Editing a nanobody against LAMTOR5

A histidine on a helix of LAMTOR5, a subunit of the Ragulator complex, marks the site studied here. Around it lie nonpolar side chains from the helix and nearby strands, with an arginine and several loops farther along. The binder is a nanobody of 120 residues.

Target sequence: MDRECFRMPSGRWAASRMKNPSIVGVLCTDSQGLNLGCRGTLSDEHAGVISVLAQQAAKLTSDPTDIPVVCLESDNGNVMIQKHDGITVAVHKMAS

Starting nanobody: DVQLVESGGGLVQAGGSLGLSCAASGTLRKSSAVGWYRQAPGKQREMVATSLDEDERIYADSAKGRFTISRDNAKNTVYLQMNSLKPEDTAVYYCNYLYLSKSYRAYNYWGQGTQVTVSS

This is the structural model for those sequences.
Amino acid sequence: MDRECFRMPSGRWAASRMKNPSIVGVLCTDSQGLNLGCRGTLSDEHAGVISVLAQQAAKLTSDPTDIPVVCLESDNGNVMIQKHDGITVAVHKMAS
Amino acid sequence: DVQLVESGGGLVQAGGSLGLSCAASGTLRKSSAVGWYRQAPGKQREMVATSLDEDERIYADSAKGRFTISRDNAKNTVYLQMNSLKPEDTAVYYCNYLYLSKSYRAYNYWGQGTQVTVSS
């Protein structure tokens, strides 16, 4: 019941953007960094930093309809982070 | 350091079934991705099935409806049930265990693989 972030609009948005994705982790947080649900490689440990990153990224645009995506790229895939309506979703995808 | 050992591979006729097991030498973290990949001769390794938790599983299109991944955290073991096997499923099957540390460092472990051969 808790941790059903895949059913939230932001979570479904992230999944649809990664056509045929190797998704290995998902995390949803509120605006205070509270973990609303996680699966796979992402957990409570990651919620605070991800929430702060998304909040700061949102301040880089003055247009509330222009929702930035933060991408943390590394040798082991990437973590894509987006805030929408106070909910932050992070998706960890491996290049496999 | 975590070691993964696959078992259950072998020779099977088309239409048959095989169950694969992957035993981990240590505790599998709750916050992790475990899965099965395969590599046929001359091809790139491809994802077959990934378990993100007890209720969240992702399958390649080629495996949907025929293969089932399951995960037993108490036994530190991952399973792949393969039904309705086809010659195209012939490959070495690898178990994979992946997690992220608090500092976003990835720890990615692979087994040595188990051969599955499907005769036509």
């Amino acid at each position: 019941m808790d941790r059903e972030c895949f059913r939230m609009p932001s979570g479904r948005w992230a999944a649809s953007r990664m056509k045929n994705p190797s998704i290995v982790g998902v995390l949803c947080t509120d605006s205070q960094g509270l973990n609303l649900g996680c699966r796979g490689t992402l957990s409570d440990e990651h919620a605070g930093v991800i929430s702060v990153l998304a909040q700061q990224a949102a301040k880089l645009t003055s247009d509330p309809t222009d929702i930035p995506v933060v991408c943390l790229e590394s040798d082991n895939g990437n973590v894509m982070i987006q805030k929408h309506d106070g909910i932050t979703v992070a998706v960890h995808k491996m290049a496999s | 350091d975590v070691q993964l050992v696959e078992s259950g591979g072998g020779l099977v006729q088309a239409g048959g079934s095989l169950g694969l097991s992957c035993a981990a030498s240590g505790t599998l973290r709750k916050s992790s991705a475990v899965g099965w990949y395969r590599q046929a001769p001359g091809k790139q390794r491809e994802m077959v099935a990934t378990s993100l938790d007890e209720d969240e599983r992702i399958y390649a299109d080629s495996a949907k409806g025929r293969f089932t991944i399951s995960r037993d955290n108490a036994k530190n073991t991952v399973y792949l049930q393969m039904n309705s096997l086809k010659p195209e499923d012939t490959a070495v099957y690898y178990c994979n265990y992946l997690y992220l540390s608090k500092s976003y460092r990835a720890y990615n472990y692979w087994g040595q693989g188990t051969q599955v051969t499907v005769s036509s």

All structures and outcomes here are computed, and none has been tested at the bench. Numbering is sequential along each chain, not by an antibody scheme.

At the start, the binder's CDR3 loop lies against that histidine, His46, and reaches the target's His92 and Met94. CDR2 meets the target's Ile23, Val24 and Arg39, while CDR1 and CDR2 both form backbone hydrogen bonds with target Gly40. Each mutant is made from, and compared with, the best design so far, called the working design. Edits always name binder residues.

The p.Asn108Trp mutant ranks far lower. Asn108, in CDR3, only grazes target Asn76 and Met94, and with tryptophan there the nanobody has no reliable placement. A lightly used position may still lack room for a large ring.

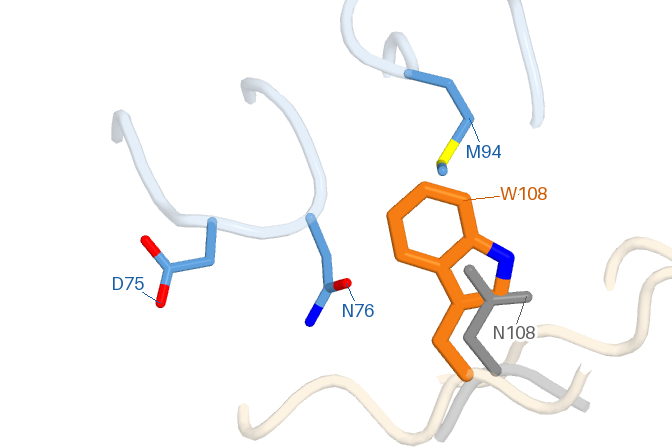
The p.Asn108Trp edit near target Asn76 and Met94, with the old side chain gray, the new one orange and target residues blue. Each close-up shows one of several predicted models, with close polar atoms joined by dashes; the text counts only contacts that most of the models share.

With p.Lys102Ser, computed binding is essentially unchanged, and the edit is not kept. Both side chains rest against target Glu45. The CDR3 lysine forms no salt bridge there, which may be why its charge is dispensable.

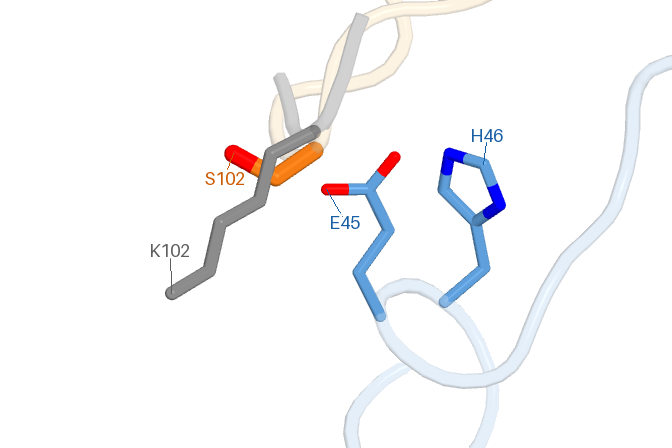
The p.Lys102Ser edit beside target Glu45 and His46.

The CDR1 mutant p.Ser31Trp + p.Ser32Ala ranks lower. Ser31 skims the target loop from Gly40 to Ser43, and Ser32 bonds to Gly40 backbone to backbone. The mutant's pose is uncertain. Alanine can make the same backbone bond, so the bulky tryptophan is the likelier cause, though the edits are not separated.

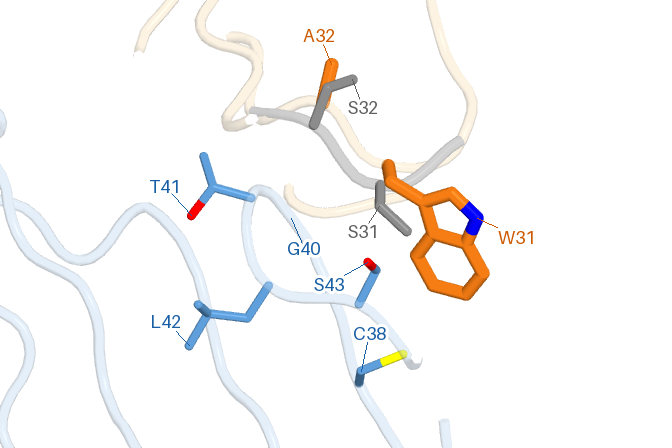
The p.Ser31Trp + p.Ser32Ala edits along target Gly40 to Ser43.

Computed binding goes down with p.Leu52Arg. In CDR2, Leu52 packs against target Ile23, Val24, Arg39 and Gly40. Arginine keeps the Val24 contact and the backbone bond to Gly40, touches Met18, and hydrogen-bonds to the backbone of Met18 and Ile23. The new bonds apparently fail to repay the lost packing and the cost of placing a charge on a largely nonpolar patch.

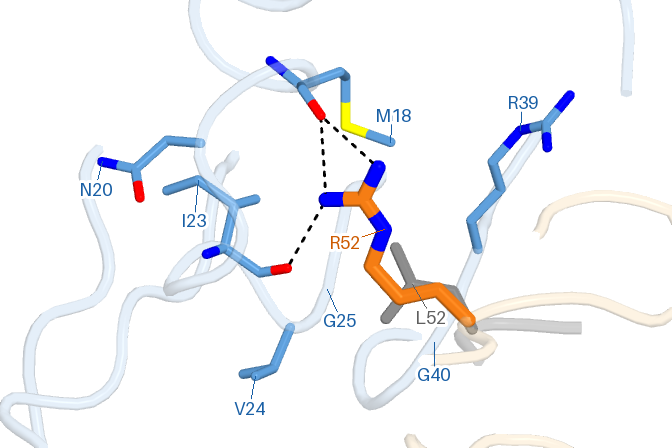
The p.Leu52Arg edit among target Met18, Ile23, Val24, Arg39 and Gly40.

The p.Leu98His + p.Leu100Gln mutant is predicted to bind far more weakly. These CDR3 leucines cover target Val24, Thr41, His92 and Met94, and their polar replacements yield no dependable complex. Burying polar groups without partners is costly, a plausible problem at either position.

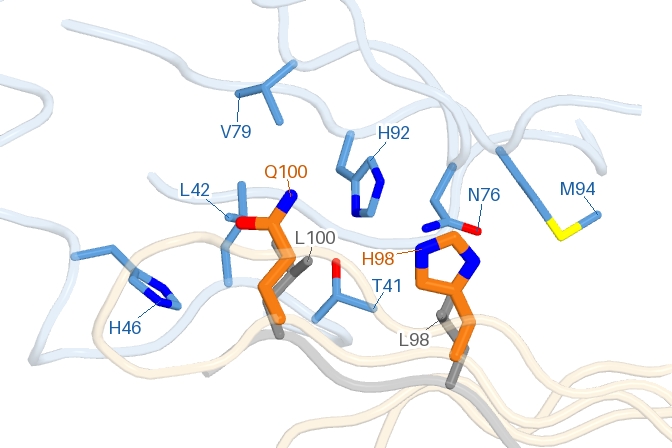
The p.Leu98His + p.Leu100Gln edits near target Thr41, His92 and Met94.

For p.Tyr104Lys + p.Ala106Thr, the ranking falls steeply. In CDR3, Tyr104 lies on target His46 and Ile50 and hydrogen-bonds to the His46 backbone, while Ala106 touches target Asn76. The mutant finds no settled position. Lysine may suit the greasy helix face poorly, or the branched threonine may crowd Asn76.

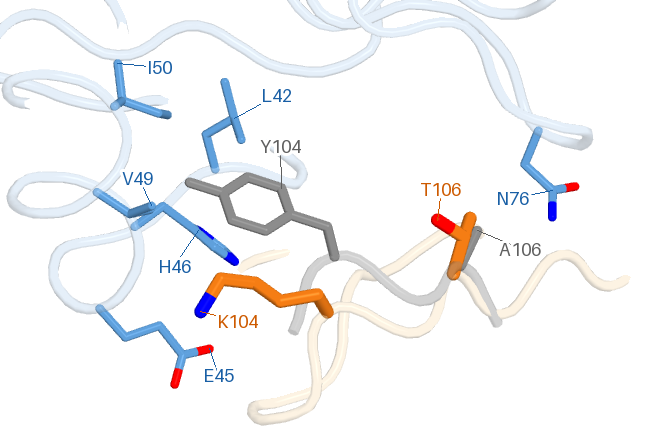
The p.Tyr104Lys + p.Ala106Thr edits near target His46, Ile50 and Asn76.

The p.Leu52Glu + p.Leu100Ile mutant ranks much lower. The original leucines pack around target Val24 and His92, respectively, and the new contacts cannot be read with confidence. Glutamate brings charge to a nonpolar patch, while isoleucine moves a branch next to the backbone; either could be responsible.

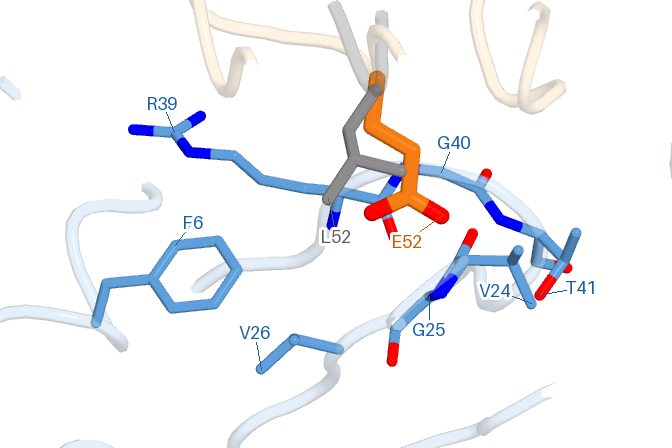
The p.Leu52Glu edit near target Val24, Arg39 and Gly40, with the mutant laid onto the earlier design's pose.

Computed binding goes up with p.Ser31Asn + p.Ile58Arg. Asn31 settles against target Ser43, which serine only brushed. In CDR2, Ile58 touched target Ile23, whereas Arg58 lies on Pro21 and hydrogen-bonds to the backbone of Met18 and Asn20. A long hydrogen-bond donor suits exposed backbone carbonyls, but the gain belongs to the pair. Both edits enter the working design.

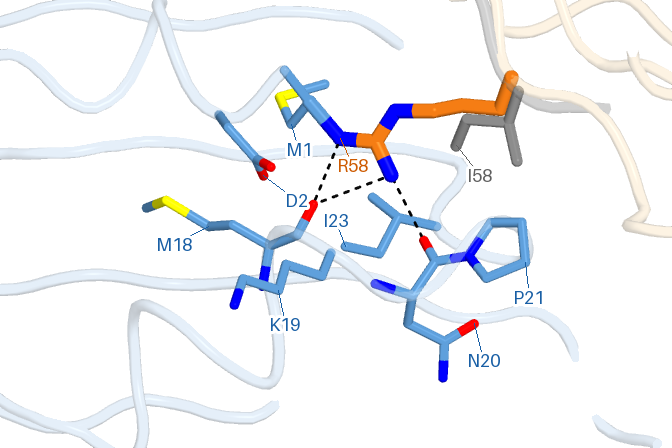
The p.Ile58Arg edit beside target Met18, Asn20, Pro21 and Ile23.

The p.Asp53Tyr + p.Arg58Phe mutant ranks far lower. It gives up the salt bridge from CDR2 Asp53 to target Arg39 along with the hydrogen bonds of Arg58, and no trustworthy pose remains. The lost polar contacts or the bulk of the new rings could explain this.

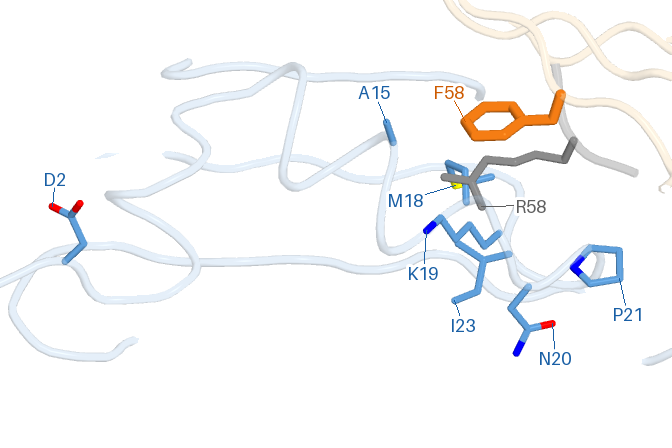
The p.Arg58Phe edit near target Met18, Asn20 and Pro21.

With p.Ser32Phe + p.Leu52His, computed binding drops sharply. Both original residues hold target Gly40 through their backbones, and the mutant cannot be placed reliably. A ring at position 32 may obstruct so close an approach, and histidine may be too polar for target Val24.

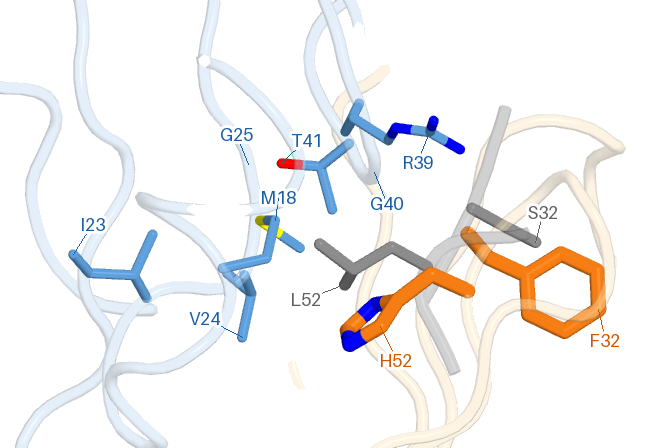
The p.Ser32Phe + p.Leu52His edits around target Val24 and Gly40.

The p.Tyr104Leu mutant is predicted to bind more tightly. Leucine gives up tyrosine's hydrogen bond but keeps target His46 and Ile50 and adds Val49 and Leu72. Binder Leu100 now touches target Leu42 and bonds to His46 through the backbone, and Arg58 reaches the backbone of target Ile23. Meanwhile, Ser32 loses its bond to target Gly40, and Leu52 its packing on Arg39 and Gly40. A compact aliphatic side chain seems to fit this nonpolar hollow well enough to outweigh the losses. Leu104 joins the working design.

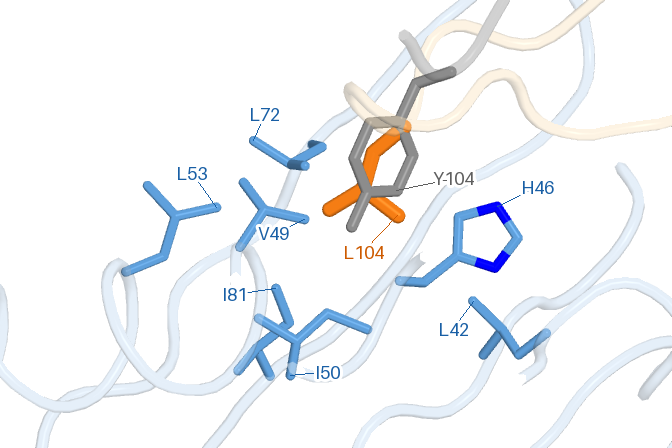
The p.Tyr104Leu edit among target His46, Val49, Ile50 and Leu72.

The p.Glu56Gln + p.Arg58Ile mutant ranks about level and is set aside. In CDR2, Gln56 replaces a salt bridge to target Arg39 with a hydrogen bond, and Ile58 only skims target Pro21 and Ile23. The bonds of Arg58 therefore look less important than their appearance suggests.

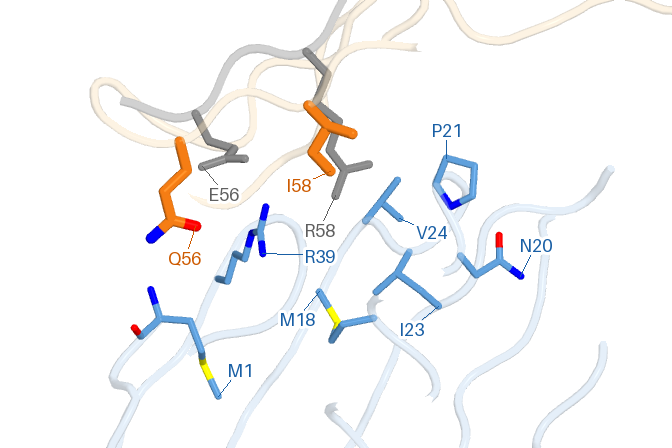
The p.Glu56Gln + p.Arg58Ile edits near target Pro21, Ile23 and Arg39.

Computed binding holds steady with p.Leu52Ile + p.Arg58Met, so the working design stands. Ile52 keeps target Val24, loses Met18 and makes the backbone bond to Gly40, preserving a nonpolar contact. Met58 scarcely reaches the target loop that arginine bonded to.

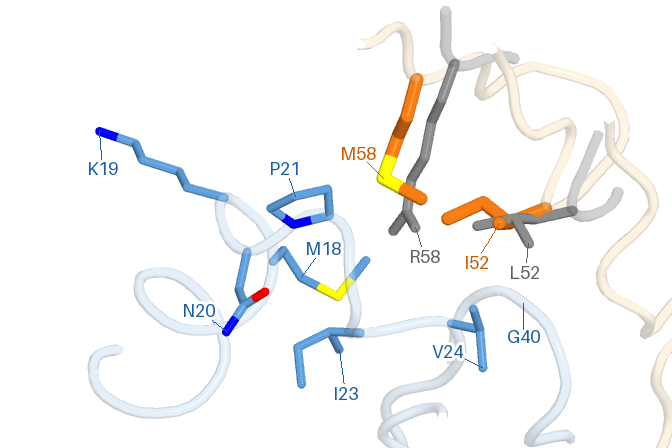
The p.Leu52Ile + p.Arg58Met edits near target Met18, Pro21, Val24 and Gly40.

The p.Asp53Ser + p.Arg58Asn mutant ranks much the same and is not adopted. The Asp53 salt bridge to target Arg39 disappears, and Asn58 makes only glancing contact. Binder Ser32 and Leu52 regain contacts with target Gly40, and Leu98 with Thr41, perhaps in compensation. Since both polar anchors can go, the earlier result with aromatic residues here more likely reflects bulk.

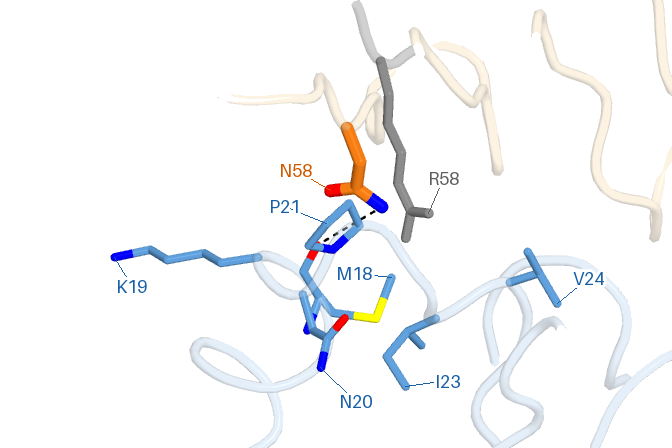
The p.Arg58Asn edit near target Pro21 and Ile23.

The p.Arg58Tyr + p.Leu100Gly mutant is predicted to bind much more weakly. Leu100 sits among target Thr41, Leu42, His46, Val79 and His92, and the mutant has no credible pose. Glycine would empty that pocket and loosen CDR3, although the ring at position 58 may share the blame.

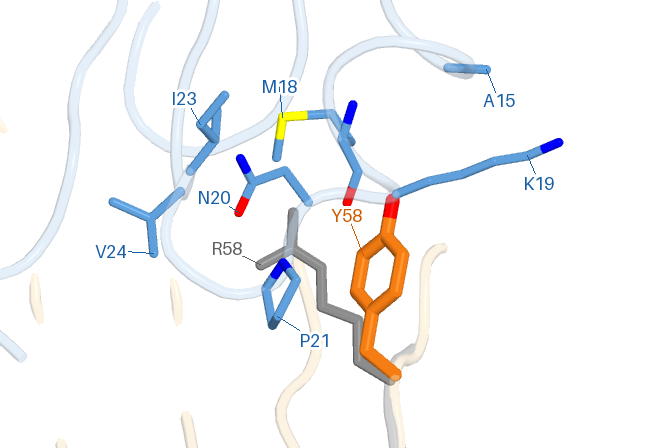
The p.Arg58Tyr edit near target Met18, Pro21 and Ile23, with the mutant laid onto the earlier design's pose.

On its own, p.Leu100Tyr ranks lower. Tyrosine keeps much of the packing and hydrogen-bonds to target His92, but loses His46. Binder Leu104 also leaves target Ile50 and Leu72, while contacts with Gly40 return. The larger ring seems to lever CDR3 away from the helix.

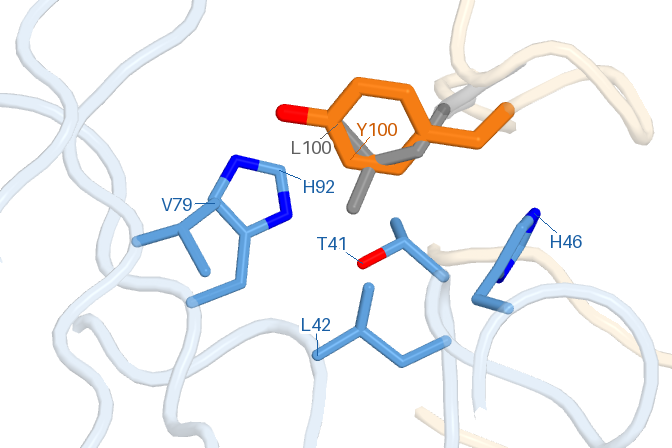
The p.Leu100Tyr edit among target Thr41, Leu42, His46, Val79 and His92.

With p.Leu52Tyr + p.Leu98Val, computed binding goes up. Tyr52 covers target Val24 and Gly40, where leucine touched Met18 and Val24. Val98 keeps target Met94 but releases His92, and binder Ala106 gains a backbone hydrogen bond to target Asn76. The shorter side chain may let CDR3 settle closer, while the ring offers a broad, uncharged surface. Both edits are carried forward.

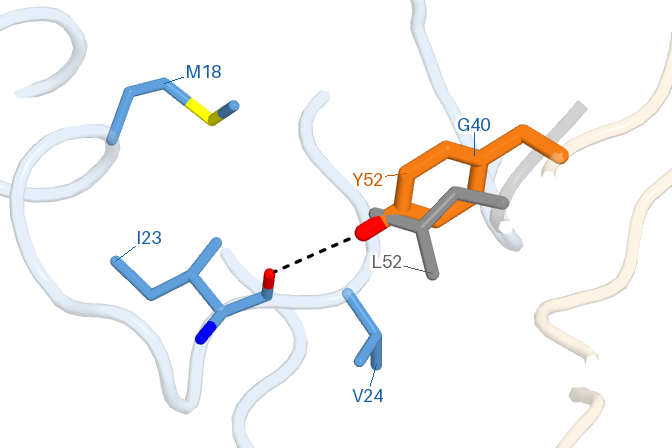
The p.Leu52Tyr edit near target Met18, Val24 and Gly40.

The p.Ser32His + p.Ala106Gly mutant ranks far lower. His32 makes no lasting contact where serine brushed target Gly40 and Thr41. Gly106 retains the bond to target Asn76 but no longer packs on it. Binder Asn31 gains a hydrogen bond to target Ser43, yet Arg29 loses its salt bridge to target Glu45 and Ala33 leaves target Val24. Histidine may displace CDR1, and glycine may slacken CDR3.

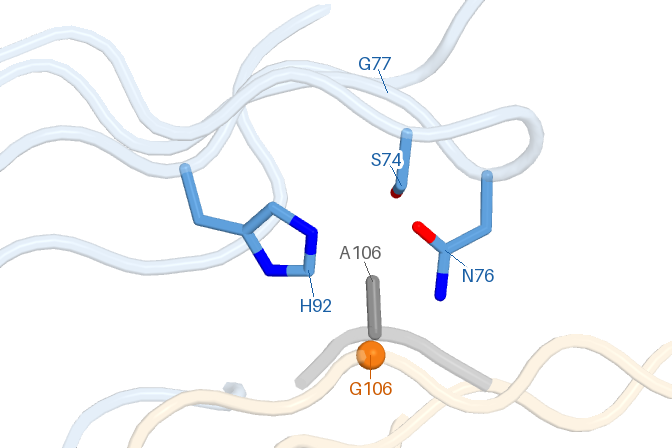
The p.Ala106Gly edit near target Ser74, Asn76 and Gly77.

The reversion p.Val98Leu is predicted to bind more weakly. Leucine touches more of the target, adding Val24 and His92 to Met94, and binder Asn108 gains a hydrogen bond to target Asn76. However, the backbone bond from Ala106 to Asn76 is lost. Valine thus helps in the presence of Tyr52, probably by leaving CDR3 room to seat itself.

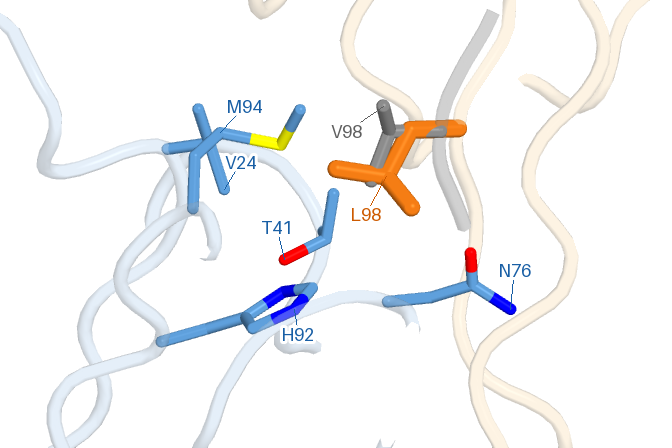
The p.Val98Leu edit near target Val24, Asn76, His92 and Met94.

The best design overall is p.Ser31Asn + p.Leu52Tyr + p.Ile58Arg + p.Leu98Val + p.Tyr104Leu. It ranks far higher than the starting nanobody, and its interface is predicted with confidence.

Final sequence: DVQLVESGGGLVQAGGSLGLSCAASGTLRKNSAVGWYRQAPGKQREMVATSYDEDERRYADSAKGRFTISRDNAKNTVYLQMNSLKPEDTAVYYCNYVYLSKSLRAYNYWGQGTQVTVSS

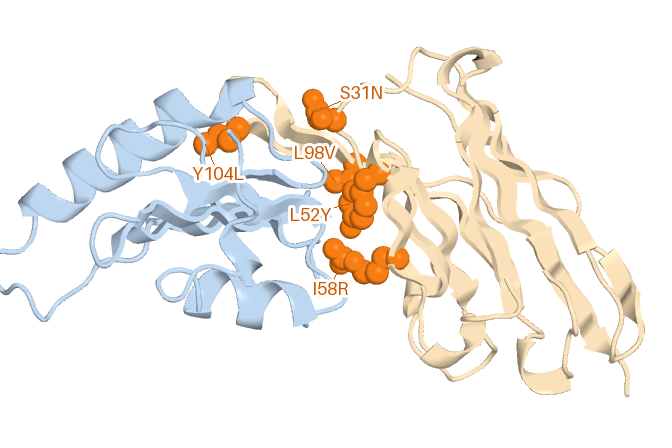
The final complex, with the target pale blue, the binder pale orange and side chains that differ from the start as orange spheres.

Against this target, the predictions favor a closely fitted, nonpolar CDR3. Leucine at binder position 100 fills the space between target His46, Val79 and His92, leucine at 104 meets target Val49, Ile50 and Leu72, and the smaller valine at 98 rests on target Met94. Backbone bonds to target His46 and Asn76 support this core, with alanine retained at binder position 106. Position 52 does best with an uncharged, largely nonpolar side chain over target Val24.

At the rim, binder Arg29 and Glu56 pair with target Glu45 and Arg39, and Asn31 touches target Ser43, while positions 53, 56, 58 and 102 tolerate some substitution. The predictions disfavor tryptophan at 108, tyrosine at 100 and arginine at 52. Less certainly, because the edits came in pairs, they argue against rings at 31, 32, 53 and 58, polar or charged residues at 98, 100 and 104, and glycine at 100 or 106.